# Reading an antibody interface with a Cro/CI family regulator

The starting design is an antibody Fv aimed at a Cro/CI family transcriptional regulator from Neisseriales. Structures and binding outcomes here all come from computation, not measurement.

Target sequence: MKKSIVLAYFGGVTKTANALKVKQPSVSLWPDELPFSVLGRIAHFQPEAWRDLAGSELVSKPPSGDDSIE

Starting design: VH: QVQLQESGPGLVKPSETLSLTCTVSGYSISETYQLGWIRQPPGKGLEWIGSIFSLGITGYNPSLKTRVTISVDTSKNQFSLKLSSVTAADTAVYYCARFLNYADEDDPDEDPLEDIWGQGTMVTVSS VL: QSALTQPPSASGSPGQSVTISCTGTSSDFGRYGLVSWYQQHPGKAPKLMIYEDSKRPSGVPDRFSGSKSGNTASLTVSGLQAEDEADYYCSSDSYAHSYVFGGGTKLTVL

The predicted pose of the binder on its target:
């Protein structure tokens, strides 16, 4: 999940920090591809945002084998 | 009193698929927690296999990624691991876990998510 | 091997302090990597001792402390007791869609 998509969803760094219960400098330091701890924060604190963002076509999964579905 | 319990065959033949189930009690896995599988070969260190969040978002260890599938069955309150094409190198104790993956710095009503591990199950790959 | 390097062993006498290091190979680990520390006694599942670099779960004594500076995280065990003899692992989520564990440190109480 890309940081830019999450920032756009919440309306910028400050609003994202407030929504996810972190300090604004922490959000500024996050990498472009968000770590699992950030995904867990979205899923826990903002379940509606998680449903919107996790269901987005902007998150691609690499293909696996015929029998290796997600 | 959340509990996780691994189950599955203790012996798997080379080239076959290792299949384990983690049964969760004390909370619904339809909640938004990170659930994962970790293994430990005898006398060696811990290795993360992969994790799953709600809505089927997964992440896998790059060294195992082509052979691993983690899935959730919410009707049974279970999540599972499939590891295909096993070799002797896949012999290990396998743990399922719910990871503590955040802290609330400013919310006094936030329930701390406990990091909870199953007891582990030994899986041997041998003919 | 592991992206997180730990010394294979550490030791101290009862009542002393021991520090176990965990060093990442990427500058991203130093910038935003969050570190957890696990204690594992033989035949037992790992137990979380420290999360988010320095925070203790409920029930973990305050003689266990964590810190991170640059690309190195540290677990310090003060007032060393015999029951602290165990294997200790650091872990981090500094890589997207991935967790890593350190190779582990066997702590011996002399």
């Amino acid at each position: 999940m890309k940081k830019s998509i999450v920032l756009a969803y919440f309306g910028g760094v400050t609003k994202t920090a407030n929504a996810l219960k972190v300090k604004q400098p922490s959000v500024s330091l996050w990498p472009d591809e968000l770590p699992f701890s950030v995904l867990g924060r979205i899923a826990h604190f903002q379940p509606e945002a998680w449903r919107d963002l996790a269901g987005s076509e902007l998150v691609s999964k690499p293909p696996s084998g015929d029998d290796s579905i997600e | 009193q959340v509990q996780l319990q691994e189950s599955g065959p203790g012996l798997v033949k080379p080239s076959e698929t290792l299949s384990l189930t983690c049964t969760v009690s004390g909370y619904s896995i339809s909640e938004t927690y990170q659930l994962g599988w970790i293994r430990q070969p005898p006398g060696k260190g811990l290795e993360w296999i992969g994790s799953i969040f709600s809505l089927g978002i997964t992440g896998y260890n790059p060294s195992l990624k082509t052979r691993v599938t983690i899935s959730v069955d919410t009707s049974k309150n279970q999540f599972s691991l499939k590891l295909s094409s096993v070799t002797a190198a896949d012999t290990a104790v396998y743990y399922c876990a719910r990871f503590l993956n955040y802290a609330d710095e400013d919310d006094p009503d936030e329930d701390p998510l406990e990091d909870i591990w199953g007891q582990g199950t030994m899986v041997t790959v041998s003919s | 091997q592991s992206a997180l390097t730990q010394p294979p062993s550490a030791s101290g006498s009862p009542g002393q302090s021991v520090t176990i290091s965990c060093t990442g190979t990427s500058s991203d680990f130093g910038r935003y990597g969050l570190v957890s520390w696990y204690q594992q006694h033989p035949g037992k599942a790992p137990k979380l001792m420290i999360y988010e670099d320095s925070k203790r779960p409920s029930g973990v004594p305050d003689r266990f402390s964590g810190s991170k500076s640059g690309n190195t995280a540290s677990l310090t065990v003060s007032g060393l007791q015999a029951e602290d003899e165990a294997d200790y692992y650091c872990s981090s989520d500094s890589y997207a869609h991935s967790y890593v564990f350190g190779g582990g440190t066997k702590l011996t109480v002399l």

Numbering runs sequentially along each chain, not by an antibody scheme.

Heavy-chain F53 lies against the target's helical F36, L39, G40 and W50, while CDR-H3 reaches target K21, K23, R41, H44 and F45. The light chain meets the target's L29–S37 stretch and forms a salt bridge with target R41. Each round alters the template, meaning the best design so far, and is compared with it.

## Round 1

Heavy-chain G59 in CDR-H2 grazes target F36, and light-chain E52 in CDR-L2 forms the salt bridge with target R41. What do heavy-chain G59A and light-chain E52Q do to binding?

Prediction: They weaken it, and the template stays. No reliable pose emerges. Glutamine gives up the charge that pairs with arginine, a plausible cost, though the added methyl group could also contribute.

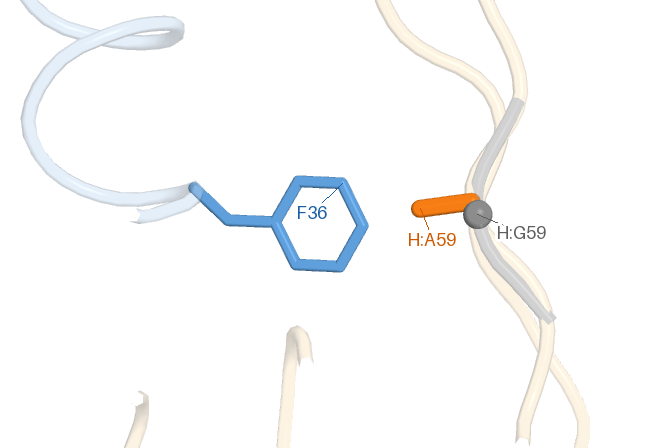
Heavy-chain G59A near target F36, overlaid on the template's pose, with the old side chain gray, the new one orange and target residues blue. These views use one predicted model apiece and draw its polar contacts as dashes; the discussion ignores those that don't recur across predictions.

## Round 2

Heavy-chain F53 in CDR-H2 contacts target F36, L39, G40 and W50. Light-chain D93 in CDR-L3 touches target P35 and hydrogen-bonds to S37. Would heavy-chain F53Y with light-chain D93S strengthen the grip?

Prediction: No, the modelled grip weakens, and both are dropped. The pose is uncertain. A hydroxyl may suit the nonpolar patch poorly, and serine may be too short to replace aspartate's bonds.

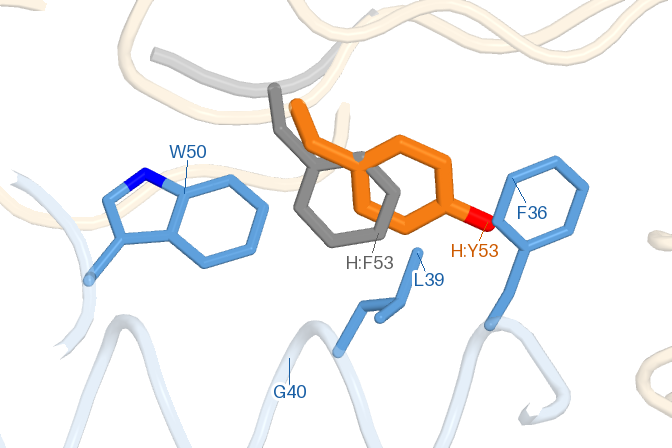
Heavy-chain F53Y overlaid on the template's pose, with target F36, L39, G40 and W50.

## Round 3

Heavy-chain T32 in CDR-H1 touches target A43 and hydrogen-bonds to its backbone; heavy-chain E105 in CDR-H3 rests on target K23. What happens to the interaction with heavy-chain T32I and E105A?

Prediction: It tightens, and this becomes the template. Isoleucine keeps the A43 contact without the hydrogen bond. Alanine touches target V22 and makes a backbone-to-backbone bond with K21. Light-chain R31 and D93 gain bonds to the backbones of target L29 and F36, respectively. The loops may settle more snugly, but neither substitution can be credited alone.

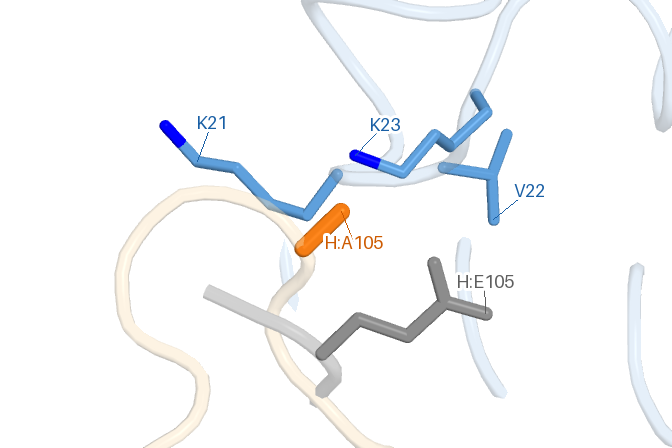
Heavy-chain E105A with target K21, V22 and K23.

## Round 4

Heavy-chain P112 in CDR-H3 has no lasting target contact, while light-chain Y32 in CDR-L1 lies on target P31 and P35. Do heavy-chain P112G and light-chain Y32W make the binder stick better?

Prediction: Yes, computed binding improves, and both carry forward. Tryptophan covers both prolines and target L29, although CDR-L3 loses contacts with target E33 and F36. The broader ring probably suits this nonpolar surface; glycine, still making no contact, could help indirectly.

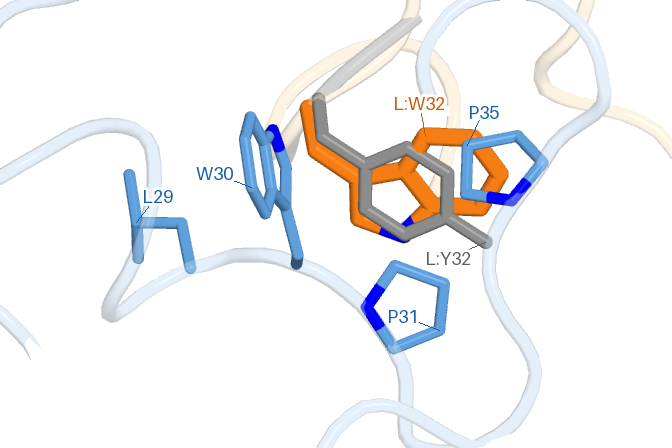
Light-chain Y32W with target L29, W30, P31 and P35.

## Round 5

Heavy-chain F53 still occupies the target's F36–W50 patch, and light-chain L34 in CDR-L1 brushes target S37. Where does heavy-chain F53Y with light-chain L34Y stand relative to the template?

Prediction: Far behind, so the template stays. No convincing pose is found. Two losses with F53Y cast suspicion on its hydroxyl, though the bulkier light-chain residue may add crowding.

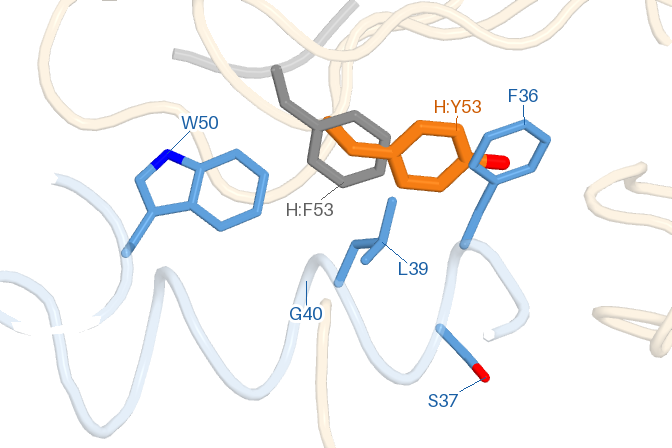
Heavy-chain F53Y overlaid on the template's pose, with target F36, S37, L39, G40 and W50.

## Round 6

Light-chain W32 covers target L29, P31 and P35; light-chain A96 in CDR-L3 has no consistent contact. What do light-chain W32D and A96V do to binding?

Prediction: They weaken it greatly and are discarded. The binder's placement is unresolved. A small, charged aspartate probably cannot replace a broad ring over leucine and proline, while valine's share is unknown.

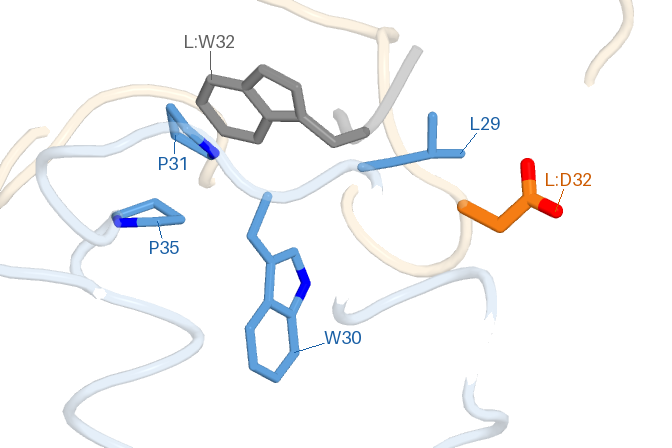
Light-chain W32D overlaid on the template's pose, with target L29, W30, P31 and P35.

## Round 7

Heavy-chain G59 only skims target F36, as light-chain R31 in CDR-L1 does target L29. Would heavy-chain G59P with light-chain R31K strengthen the grip?

Prediction: No, the expected grip is much weaker, and the template stays. There is no dependable pose, and such faint contacts do not explain the loss. Proline may distort a backbone that needs glycine's freedom.

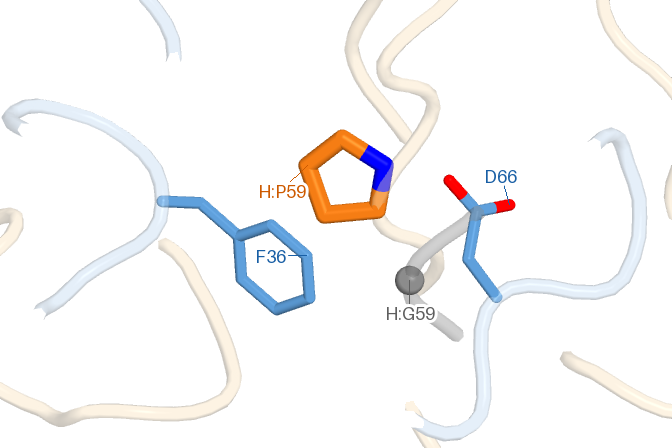
Heavy-chain G59P with target F36 and D66.

## Round 8

Heavy-chain F53 contacts target F36, L39, G40 and W50, and heavy-chain D104 in CDR-H3 touches target K21 and F45. How do heavy-chain F53L and D104T affect the interaction?

Prediction: They loosen it sharply, and neither is kept. The binder shifts. Leucine loses G40, threonine loses K21, and heavy-chain A105 loses its backbone bond to K21. Being nonpolar may not suffice in place of the flat ring, though the disturbed CDR-H3 could matter as much.

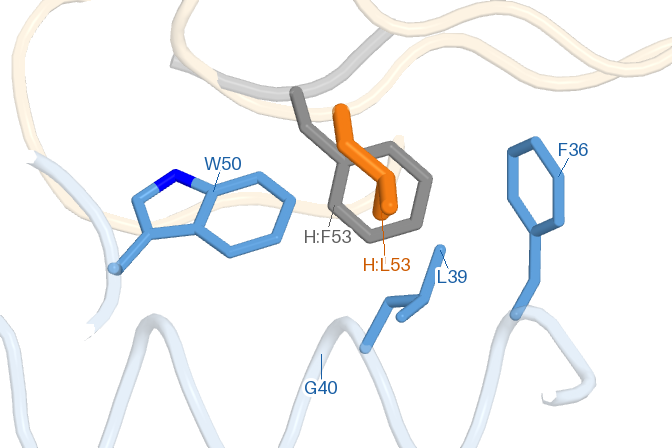
Heavy-chain F53L with target F36, L39, G40 and W50.

## Round 9

Heavy-chain L100 in CDR-H3 grazes target H44, and light-chain K55 in CDR-L2 makes no stable contact. Do heavy-chain L100Q and light-chain K55E make the binder stick better?

Prediction: Yes, modelled binding improves, giving a new template. Glutamine still only grazes H44, but glutamate forms a salt bridge with target K23. CDR-H3 gains contacts with target K21 and K23 while leaving V22. Reversing a positive charge near these lysines is the likelier explanation, although it is not tested alone.

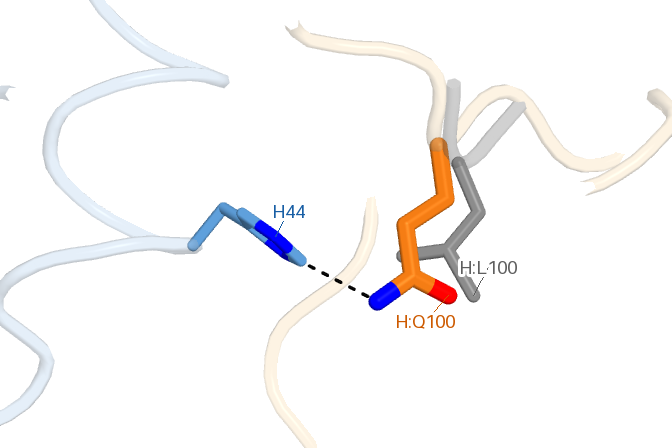
Heavy-chain L100Q with target H44.

## Round 10

Heavy-chain I32 touches target A43 and W50. Heavy-chain A103 in CDR-H3 touches target K23 and hydrogen-bonds through its backbone to R41. Where does the heavy-chain I32Y and A103P variant stand?

Prediction: Far behind the template, which stays. Tyrosine adds contact with target P47 and a hydrogen bond to R51. Proline, however, loses the R41 bond, and its neighbors lose contacts with target F45 and K21. Disruption of CDR-H3 probably outweighs whatever tyrosine offers.

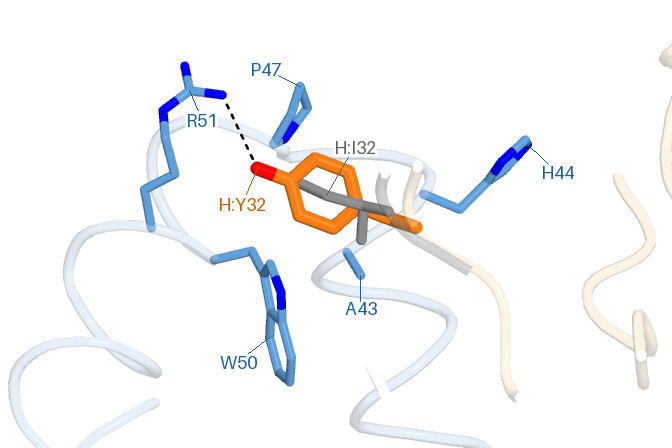
Heavy-chain I32Y with target A43, H44, P47, W50 and R51.

## Round 11

Light-chain W32 spans target L29, P31 and P35, and light-chain H97 in CDR-L3 contacts target E33 and F36. What do light-chain W32D and H97K do to binding?

Prediction: They weaken it substantially, and both are dropped. The binder moves, aspartate touches only target W30 and P31, and lysine finds no steady partner. Losing ring contacts at both positions likely unseats the light chain.

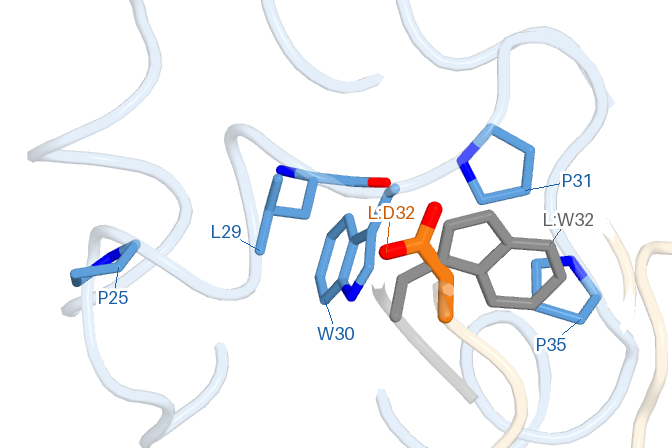
Light-chain W32D with target P25, L29, W30, P31 and P35.

## Round 12

Heavy-chain E31 in CDR-H1 has no persistent contact, while light-chain H97 lies against target E33 and F36. Would heavy-chain E31D with light-chain H97N strengthen the grip?

Prediction: No, computed binding stays roughly where it is, and the template is unchanged. Aspartate remains unengaged, and asparagine just brushes E33 and F36, suggesting that the histidine ring is dispensable.

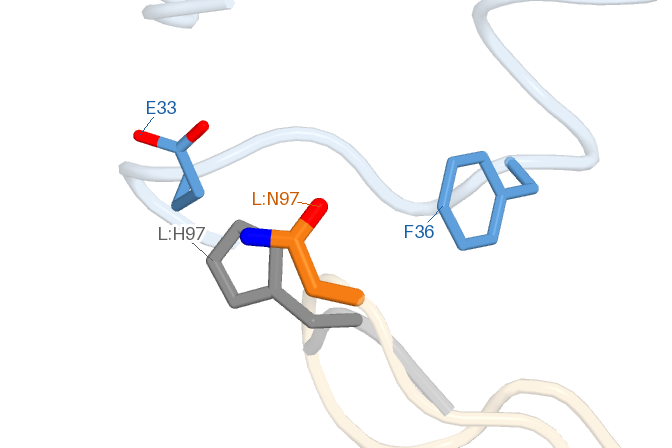
Light-chain H97N with target E33 and F36.

## Round 13

Heavy-chain E31 and Y33 in CDR-H1 and light-chain Y95 in CDR-L3 all lack steady contacts; light-chain H97 touches target E33 and F36. How do heavy-chain E31D and Y33D, together with light-chain Y95R and H97N, affect the interaction?

Prediction: They tighten it, and all four enter the template. Heavy-chain D31 forms a salt bridge with target R51 and a backbone hydrogen bond to W50. Light-chain N97 hydrogen-bonds to target E33 and touches F36. Comparison with round 12 points to Y33D, Y95R or both making the difference. Neither settles against the target, so they may act by repositioning their loops.

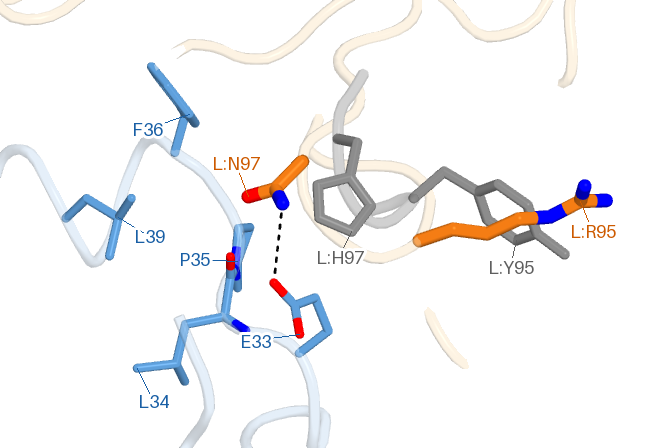
Light-chain H97N and Y95R with target E33, L34, P35, F36 and L39.

## Round 14

Heavy-chain A105 touches target K21 and K23 and shares a backbone bond with K21. Light-chain N97 bonds to target E33 and touches F36. Do heavy-chain A105E and light-chain N97K make the binder stick better?

Prediction: No, expected binding worsens, and the template stays. Glutamate keeps the K21 bond and adds one to the backbone of K23, while lysine forms a salt bridge with E33. Light-chain D53 loses its bond to target Q24, but the contacts do not clearly explain the decline. Round 3 likewise favors the design with heavy-chain A105.

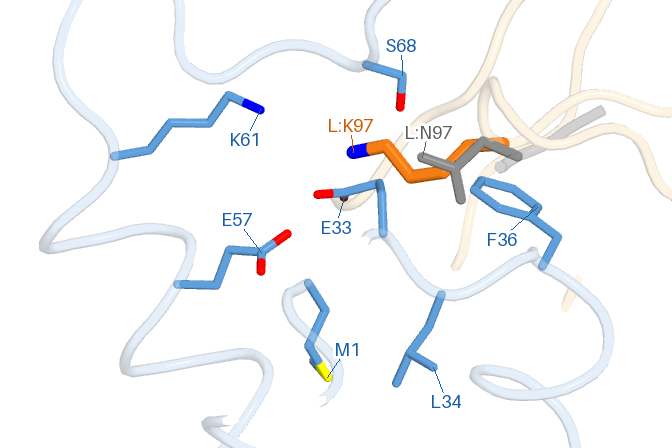
Light-chain N97K with target residues including E33, L34 and F36.

## Round 15

Light-chain W32 rests on target P31 and P35, and light-chain N97 engages target E33 and F36. Where does the light-chain W32D and N97K variant stand?

Prediction: Far behind the template, and it is set aside. No trustworthy pose appears. W32D accompanies a large predicted loss for the third time, suggesting that the prolines need aromatic cover, though lysine may add to the cost.

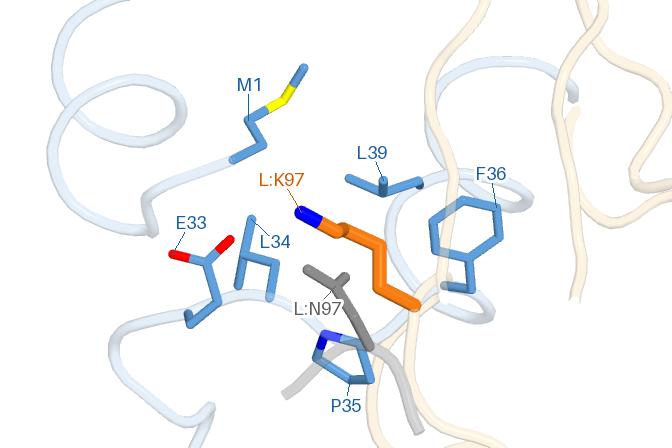
Light-chain N97K overlaid on the template's pose, with target residues including E33, P35 and F36.

## Round 16

Heavy-chain F53 contacts target F36, L39, G40 and W50, while heavy-chain G59 skims F36. What do heavy-chain F53M and G59P do to binding?

Prediction: They weaken it severely, and the template stays. Proline presses against F36, but methionine loses G40 and W50. The binder shifts, and heavy-chain I57 leaves target A54 and L58. A missing ring and a stiffened backbone may both unsettle CDR-H2.

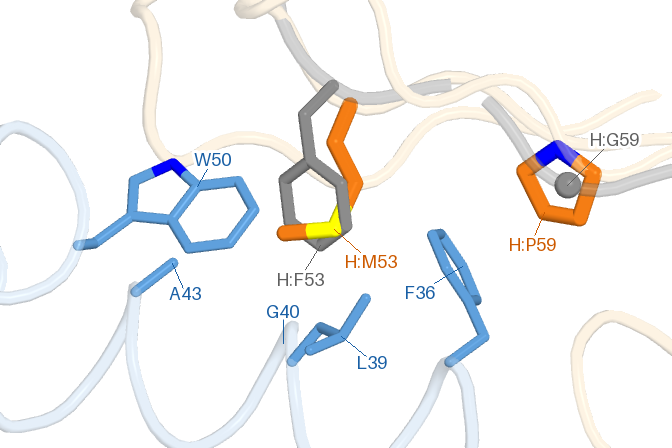
Heavy-chain F53M and G59P with target F36, L39, G40, A43 and W50.

## The final design and what the target wants

The round 13 design is the best overall, with a confidently modelled interface and predicted binding far stronger than the start. It carries heavy-chain E31D, T32I, Y33D, L100Q, E105A and P112G, and light-chain Y32W, K55E, Y95R and H97N.

Final design: VH: QVQLQESGPGLVKPSETLSLTCTVSGYSISDIDQLGWIRQPPGKGLEWIGSIFSLGITGYNPSLKTRVTISVDTSKNQFSLKLSSVTAADTAVYYCARFQNYADADDPDEDGLEDIWGQGTMVTVSS VL: QSALTQPPSASGSPGQSVTISCTGTSSDFGRWGLVSWYQQHPGKAPKLMIYEDSERPSGVPDRFSGSKSGNTASLTVSGLQAEDEADYYCSSDSRANSYVFGGGTKLTVL

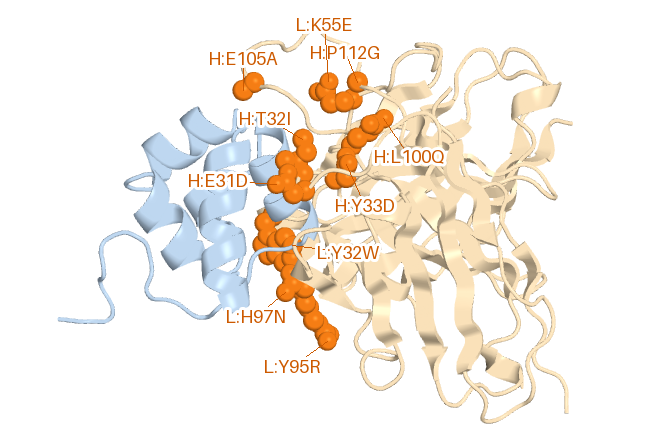
The final complex, with the target pale blue, the binder pale orange and side chains that differ from the start as orange spheres.

The predictions favor two aromatic anchors: heavy-chain F53 on target F36, L39, G40 and W50, and light-chain W32 on target P31 and P35. Heavy-chain I32, I57 and Y102 extend the packing along the target's helices.

Around these, they favor acids facing the target's basic residues: heavy-chain D31 with R51, heavy-chain D106 with K21, light-chain E52 with R41 and light-chain E55 with K23. Heavy-chain A103 and A105 supply backbone bonds and appear best kept small. Light-chain D93 and N97 provide short polar partners for target S37 and E33.

The predictions discourage tyrosine, leucine or methionine in place of heavy-chain F53, aspartate in place of light-chain W32, replacing heavy-chain G59, proline at heavy-chain 103 and lysine at light-chain 97. Every substitution is tested alongside another, so the warnings that recur with different partners deserve the most weight.